# Mutating a nanobody against ribosomal protein bL17

The nanobody in this exercise covers a largely helical surface of large ribosomal subunit protein bL17 from Mycoplasmatota. The patch mixes tryptophans and aliphatic side chains with polar and charged ones, several of them arginines, and extends onto neighboring strand and loop residues.

Target sequence: MANPKQLFRRNSEWWNHVERSLVTDVIIHSEITTTLERAKRIKSKIDKMIALGKINTLSSRRQAIKYLINKPSKDPKKDAVQYLFSVVAPKYKDRNGGYTRIIKVANRKGDNAKMAIIQLV

Starting nanobody: EVKLVESGGGLVQPGGSLRLSCAASGRTSSLNVMGWYRQTPGKQRDLVAGIFSYGSTFYGDSVKGRFTISRDNTKNTVYLQMNSLKPEDTAVYYCAASPLDSPRIYNIDYWGQGTQVTVSS

Predicted complex (target, then binder):
């Protein structure tokens, strides 16, 4: 295994974009299946995005636009940011935090990776 | 079980252009992110560009505005159009690819063998 600090420096920009893609997918699809390690890493970022959607100011929208990937949601008239602010965040108006859960599932057969579902509650 | 094969490298004068190709074969259905890194002797590989299967792109700072990445999902091939080449772009260029559910947070699962790009008068 490569030195973690070396791997982080080389791959961090790539990872940043992958992270944003994973968070975006949870927002627009309500859940994804991925590795437990990645699910744990993105959980707080998803919670932050939903909190921004609840705040719903010009500043909170700008932050969400900078982070979420510009891709269509399951509503073809709405991109991910529009979907966050108009569909997802309103569902949580009466909830303060804890917008996601992680459910451990069976390890992946090929590489025995620890897998999880991360989903909006 | 995925092979990445680069082509299109070579010698070019400063200010010139080259187009790199990377063809993926094998079990390619999970290659959500493809892209390019480059390496000069004695240094780590640095991000050049990446592209998601859904079309979103990202670039390293030193190539932004000069390089364009594109992807043909039907051929599982990614292209790097390199314009306004500088001597500093001289490097071995590696194709890189990974799924969104790679077993490690920072992992890039597949690498090509590399193609040399040399920019000199």
């Amino acid at each position: 295994m490569a030195n973690p600090k070396q791997l982080f420096r080389r791959n961090s920009e790539w990872w940043n974009h992958v992270e944003r893609s994973l968070v975006t997918d949870v927002i627009i699809h309500s859940e994804i299946t991925t590795t437990l390690e990645r699910a744990k890493r993105i959980k707080s970022k998803i919670d932050k995005m939903i909190a921004l959607g609840k705040i719903n100011t010009l500043s909170s929208r700008r932050q969400a636009i900078k982070y979420l990937i510009n891709k269509p949601s399951k509503d073809p008239k709405k991109d991910a940011v529009q979907y966050l602010f108009s569909v997802v965040a309103p569902k949580y108006k009466d909830r303060n935090g804890g917008y996601t859960r992680i459910i451990k599932v069976a390890n992946r057969k090929g590489d025995n990776a620890k897998m999880a579902i991360i989903q909006l509650v | 079980e995925v092979k990445l094969v680069e082509s299109g490298g070579g010698l070019v004068q400063p200010g010139g252009s080259l187009r790199l190709s990377c063809a993926a074969s094998g079990r390619t259905s999970s290659l959500n992110v493809m892209g390019w890194y480059r390496q000069t002797p004695g240094k780590q590989r640095d991000l050049v560009a990446g592209i998601f299967s859904y079309g979103s792109t990202f670039y390293g700072d030193s190539v932004k505005g000069r390089f364009t990445i594109s992807r043909d999902n039907t051929k599982n091939t990614v292209y790097l159009q390199m314009n306004s080449l500088k001597p500093e772009d001289t490097a071995v260029y590696y194709c890189a690819a990974s799924p969104l559910d790679s077993p490690r947070i920072y992992n890039i699962d597949y690498w090509g063998q590399g193609t040399q790009v040399t920019v000199s008068s």

Every structure and binding outcome here is computed, and none is measured. Numbering runs sequentially along each chain and follows no antibody scheme.

At the start, CDR1, CDR2 and two framework residues lie along the target from R10 to S21, with CDR2 also reaching target I69 and K71. CDR3 shares that helical stretch and spreads toward target R38 and R108. Each mutant is made from, and compared with, the parent sequence, meaning the best design so far.

Mutant 1. F58N replaces a CDR2 phenylalanine that rests against target W14 and H17. Predicted affinity falls sharply, and the parent sequence is kept. The nanobody can no longer be placed reliably on the target, probably because a small polar amide cannot cover those two rings as phenylalanine does.

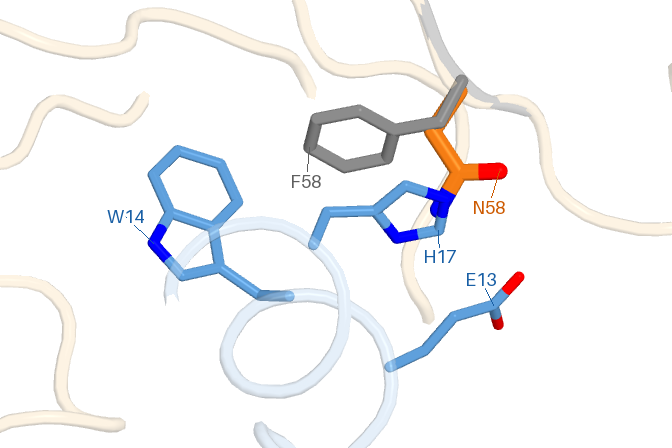
F58N overlaid on the parent pose near target E13, W14 and H17, with the old side chain gray, the new one orange and target residues blue. The close-ups each come from a single predicted structure, whose polar contacts are dashed; the text goes by what most predictions agree on, which may be fewer bonds.

Mutant 2. S98I alters a CDR3 serine that hydrogen-bonds to target W14. The mutation is computed to be highly unfavorable and is dropped. No dependable binding mode emerges. Isoleucine removes the hydroxyl and adds branched bulk, for which there may be no room beside the tryptophan.

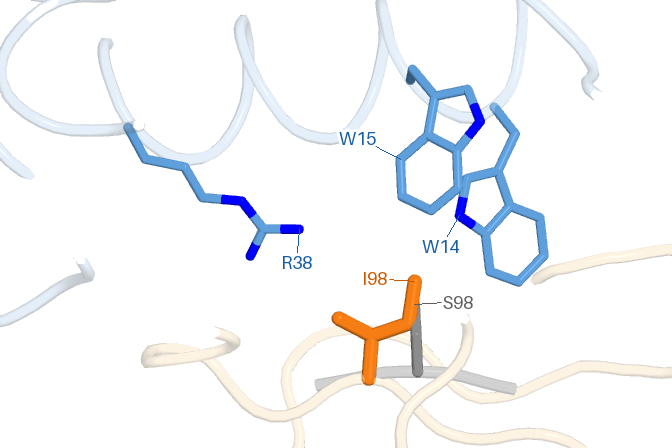
S98I with target W14, W15 and R38.

Mutant 3. N32Y puts tyrosine at a CDR1 position where asparagine makes no consistent contact. This mutant outperforms in silico and becomes the parent sequence. Y32 lies against target S21 and L22, and hydrogen-bonds to target D25 and to both the side chain and backbone of S21. Its longer reach plausibly bridges a gap to this partly polar patch. Elsewhere, binder L100 and D101 gain contacts with target T34 and M115, respectively, while binder Y37 loses its packing against target R10. Binder S98 also loses its hydrogen bond, which hints that bulk was the greater problem in mutant 2.

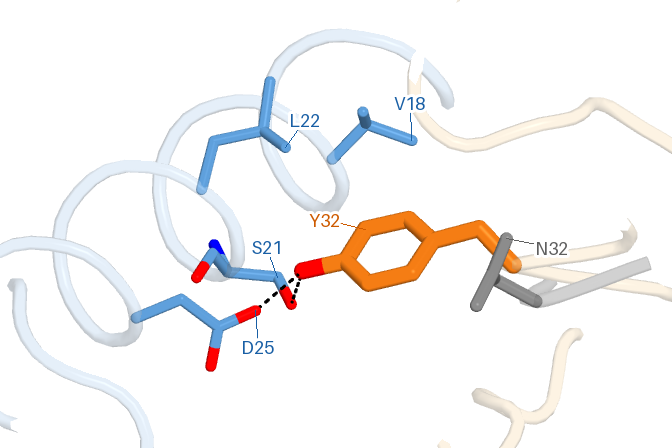
N32Y with target V18, S21, L22 and D25.

Mutant 4. I105L and N107E come together in CDR3. I105 sits against target W15, E37, R38 and R41, whereas N107 has no stable partner. The modelled interaction gets stronger, so both mutations are carried forward. L105 keeps the same neighbors and makes a backbone hydrogen bond to target R38, while E107 only grazes target N11 and R38. Leucine may fit better, or glutamate may suit the basic surroundings, but their effects cannot be separated.

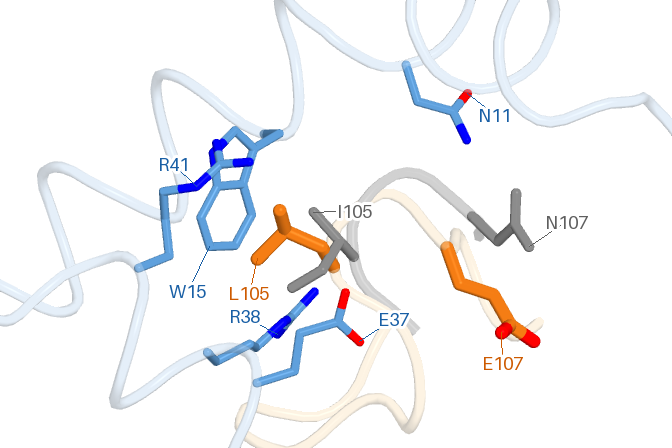
I105L and N107E with target N11, W15, E37, R38 and R41.

Mutant 5. I108Y exchanges a CDR3 isoleucine that contacts target N11 and W14. It is predicted to be strongly deleterious, and isoleucine stays. With no trustworthy complex to inspect, one can only infer that the long ring overfills a space suited to a compact aliphatic group.

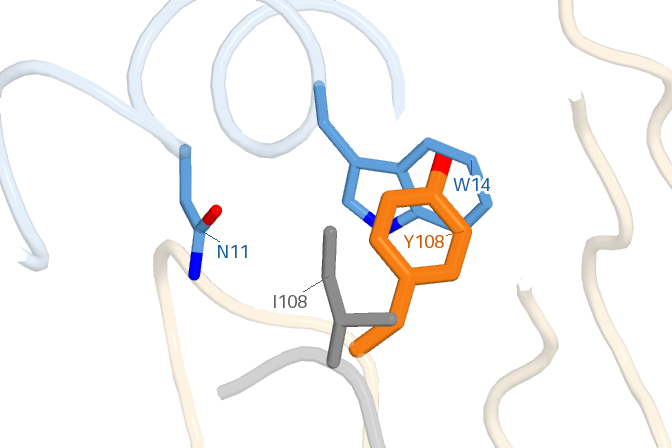
I108Y overlaid on the parent pose, with target N11 and W14.

Mutant 6. F58Q changes the ring that covers target W14 and H17, and S102V changes a CDR3 serine whose backbone hydrogen-bonds to target T35. The pair underperforms badly in silico and is set aside. Its position on the target is uncertain. Given mutant 1, losing the phenylalanine could be explanation enough, leaving the effect of valine unknown.

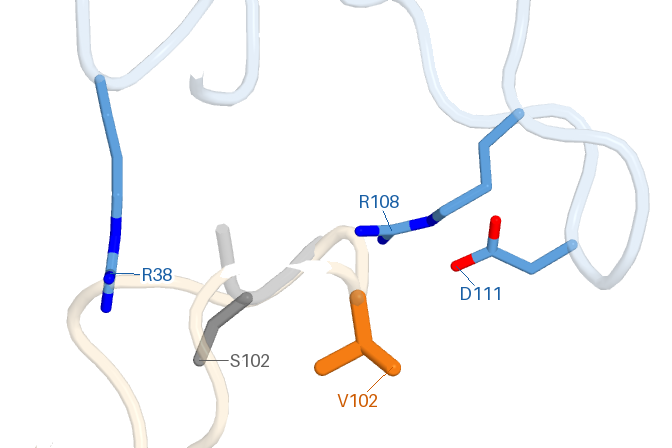
S102V overlaid on the parent pose, with target R38, R108 and D111.

Mutant 7. V33L lengthens a CDR1 valine that touches target W14, while F58N again replaces the ring beside target W14 and H17. The modelled interaction gets much weaker, and neither mutation is kept. No convincing arrangement of the two proteins is found. F58N did the same alone in an earlier background, so this says little about leucine.

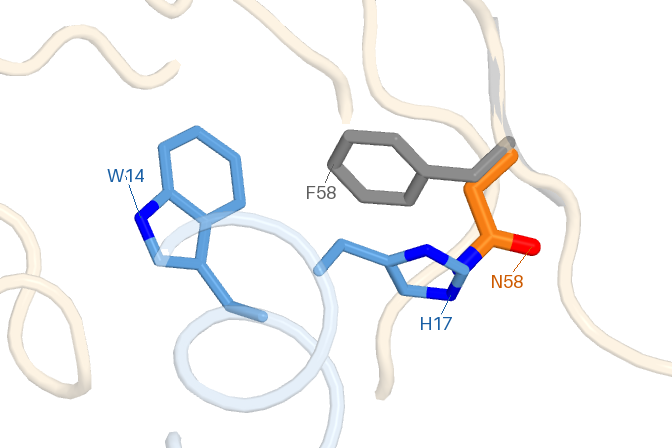
F58N overlaid on the parent pose, with target W14 and H17.

Mutant 8. P99R replaces a CDR3 proline that only brushes target R38. Predicted affinity rises, giving a new parent sequence. The R99 backbone hydrogen-bonds to target R38, although its side chain brings positive charge near target R108. Binder Y32 gains packing against target V18, binder S98 against target W14, and binder L105 adds a backbone hydrogen bond to target E37. The likely benefit is the removal of proline, which frees a backbone NH and lets the loop adjust.

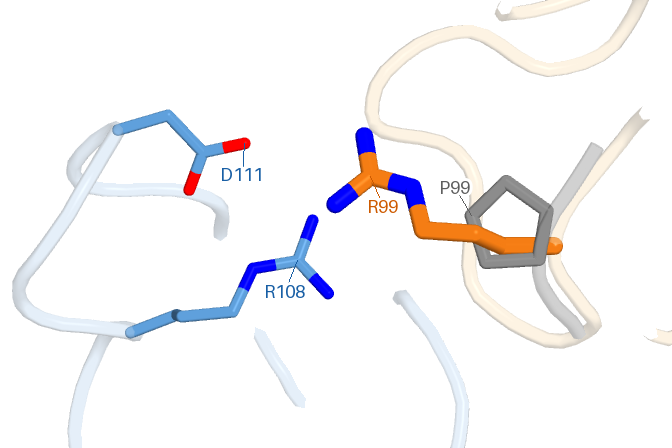
P99R with target R108 and D111.

Mutant 9. F58K is paired with D101N. F58 covers target W14 and H17; D101, in CDR3, touches target T34 and M115 and holds target R108 through a salt bridge and a backbone hydrogen bond. The combination is computed to be very unfavorable and is discarded. It yields no reliable complex. Losing either the aromatic packing or the negative charge could contribute, so the value of the salt bridge remains unresolved.

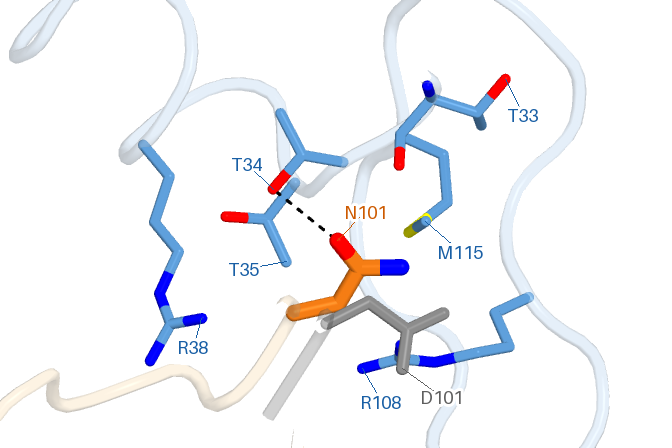
D101N with target T33, T34, T35, R38, R108 and M115.

Mutant 10. S56A removes the hydroxyl from a CDR2 serine in marginal contact with target I69. The change is predicted to be neutral, and the parent sequence stands. Alanine makes the same glancing contact, suggesting that the hydroxyl contributes little. Binder Y106 loses its packing against target R41 at no evident cost.

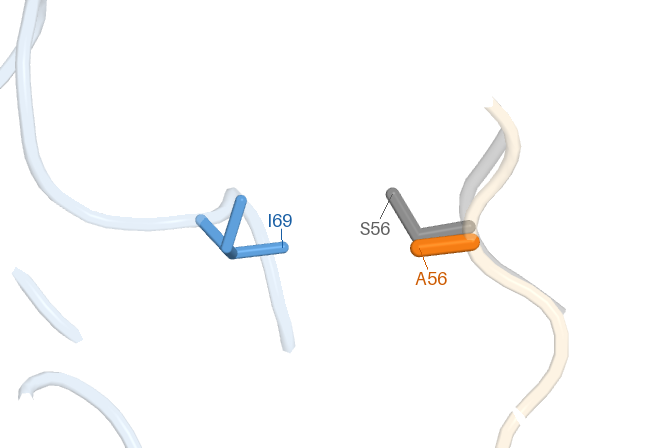
S56A with target I69.

Mutant 11. S102T adds a methyl group to the serine whose backbone bonds to target T35. Predicted affinity falls, so serine is retained. T102 merely skims target T35 and R38, and the hydrogen bond is gone. Binder Y32 also loses its bond to the backbone of target S21, and framework residues Y37 and R45 lose contacts with target R10. Branching close to the backbone may distort the loop and shift the nanobody.

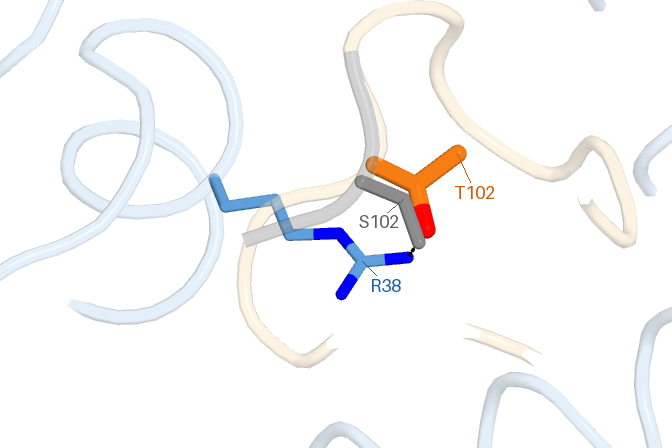
S102T with target R38.

Mutant 12. Y106R replaces a CDR3 tyrosine that lies against target F8, W15 and R41, hydrogen-bonds to R41, and bonds through its backbone to target N11. Predicted affinity is about level, and the mutation is not adopted. Arginine preserves the contacts with target F8, W15 and N11, and binder Q44 now touches target Q6. Its long side chain seems able to stand in for the ring, despite the like charge on nearby target R41.

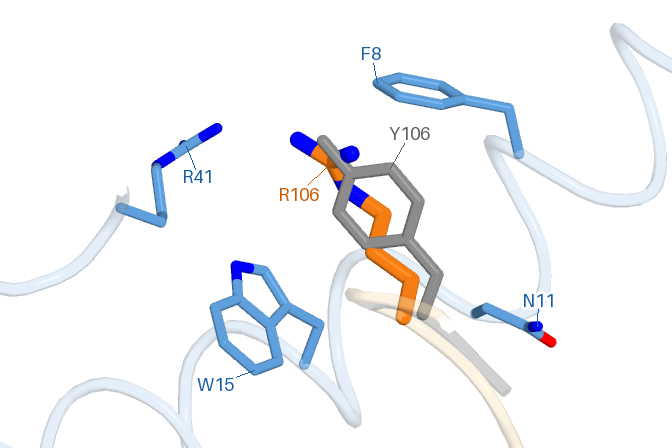
Y106R with target F8, N11, W15 and R41.

Mutant 13. Y106N puts a short amide in place of the same tyrosine, among target F8, N11, W15 and R41. The mutant underperforms in silico and is left behind. N106 touches target F8, N11 and W15 and keeps the backbone bond, but does not reach target R41. Framework contacts with target R10 also lapse, as does the bond from binder L105 to target E37. Read alongside mutant 12, this suggests that size matters more here than aromaticity.

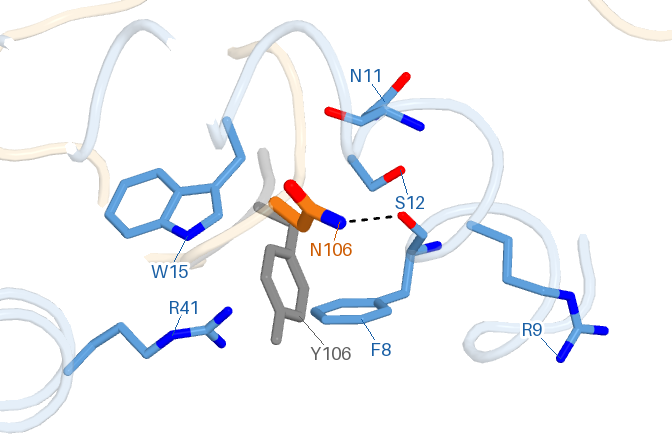
Y106N with target F8, R9, N11, S12, W15 and R41.

Mutant 14. V33L now appears alone, at the valine next to target W14. It is computed to be unfavorable, and valine stays. Leucine still touches the tryptophan, but binder F58 no longer does, and binder Y32 loses target V18. The extra carbon probably displaces its neighbors in an already filled space.

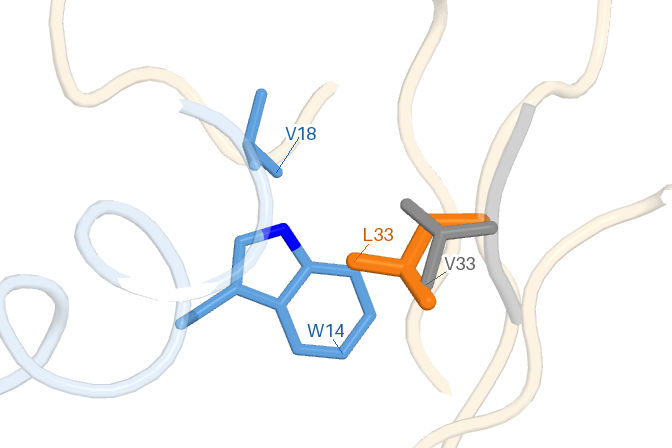
V33L with target W14 and V18.

Mutant 15. Y54L changes a CDR2 tyrosine that hydrogen-bonds to target S21 and leans on target I69 and K71. The modelled interaction gets weaker, leaving the parent sequence unchanged. L54 makes no lasting contact, and binder R45 and Y106 lose packing against target R10 and R41, respectively. Leucine has no hydroxyl and appears too short to span the target's helix and loop.

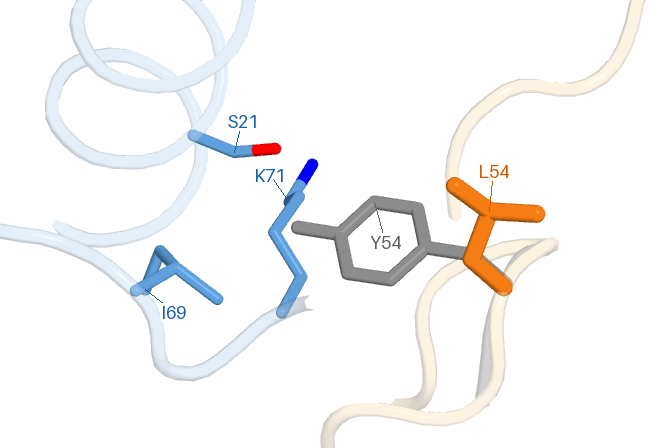
Y54L with target S21, I69 and K71.

Mutant 16. F52V shrinks a CDR2 phenylalanine that spreads over target H17, V18 and S21. Predicted affinity falls steeply, and the mutation is rejected. V52 touches target H17 and I69, while binder Y32 loses target V18 and both hydrogen bonds to target S21. New packing by binder V33, F58 and Y106 does not compensate. The ring likely both covers the helix and helps keep Y32 in position.

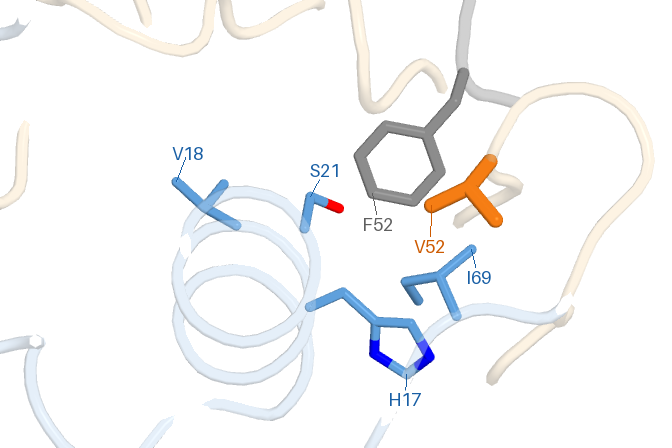
F52V with target H17, V18, S21 and I69.

Mutant 17. F58D and R99D introduce two aspartates, one for the ring on target W14 and H17, the other for the arginine that bonds through its backbone to target R38 and sits near target R108. Together they are predicted to be severely deleterious, and neither is retained. No credible complex is obtained. Every mutant lacking F58 has behaved this way, so its loss is the likelier cause and would mask any attraction between D99 and target R108.

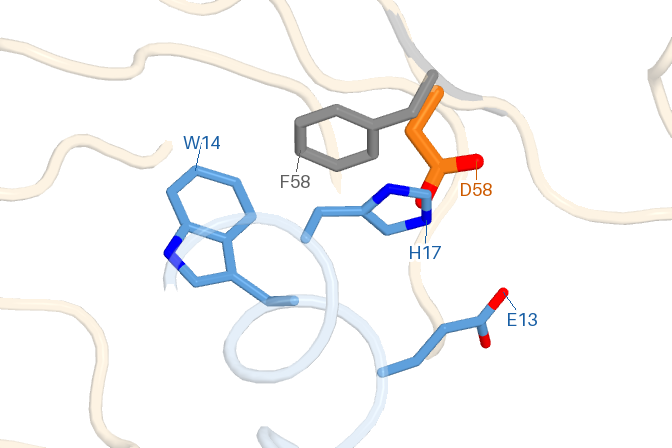
F58D overlaid on the parent pose, with target E13, W14 and H17.

Mutant 18. R99Y replaces only that arginine, with its backbone bond to target R38 and its charge near target R108. The modelled interaction is essentially unchanged, and arginine remains. Tyrosine keeps the bond and removes the like-charge pairing. That two such different residues perform alike supports the idea that the backbone matters most here.

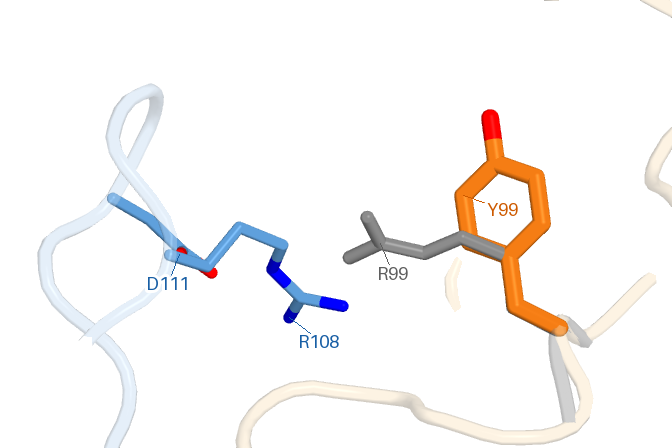
R99Y with target R108 and D111.

The best design overall is mutant 8, which carries N32Y, P99R, I105L and N107E. Its predicted affinity is far above that of the starting nanobody, and its interface is modelled with confidence.

Final sequence: EVKLVESGGGLVQPGGSLRLSCAASGRTSSLYVMGWYRQTPGKQRDLVAGIFSYGSTFYGDSVKGRFTISRDNTKNTVYLQMNSLKPEDTAVYYCAASRLDSPRLYEIDYWGQGTQVTVSS

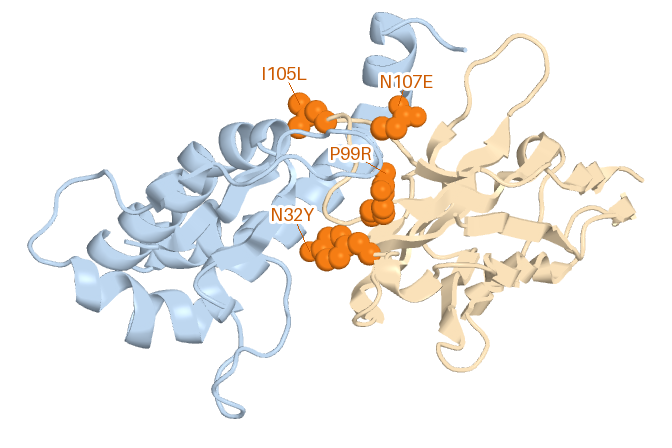
The final complex, with the target pale blue, the nanobody pale orange and the side chains that differ from the start as orange spheres.

On this target, the predictions favor a close hydrophobic fit around target W14, supplied by binder V33, F58 and I108 with framework Y37 and L47, and a small residue at binder position 98. Along target H17 to D25, they favor aromatic rings on the binder: phenylalanine at 52 for packing, and tyrosines at 32 and 54 that both pack and hydrogen-bond.

In CDR3, they favor a backbone able to hydrogen-bond to target T34, T35 and R38, with arginine or tyrosine in preference to proline at 99, and serine at 102. An aliphatic residue at 105 and a large one at 106 cover target W15 and its neighbors. Binder L105 and E107 are supported only as a pair, and D101 complements target R108, although its contribution is never isolated. Binder position 56 accepts serine or alanine.

The binder changes to avoid, by these predictions, are polar or charged replacements for F58, added bulk at 33, 98, 102 or 108, and smaller side chains at 52, 54 or 106.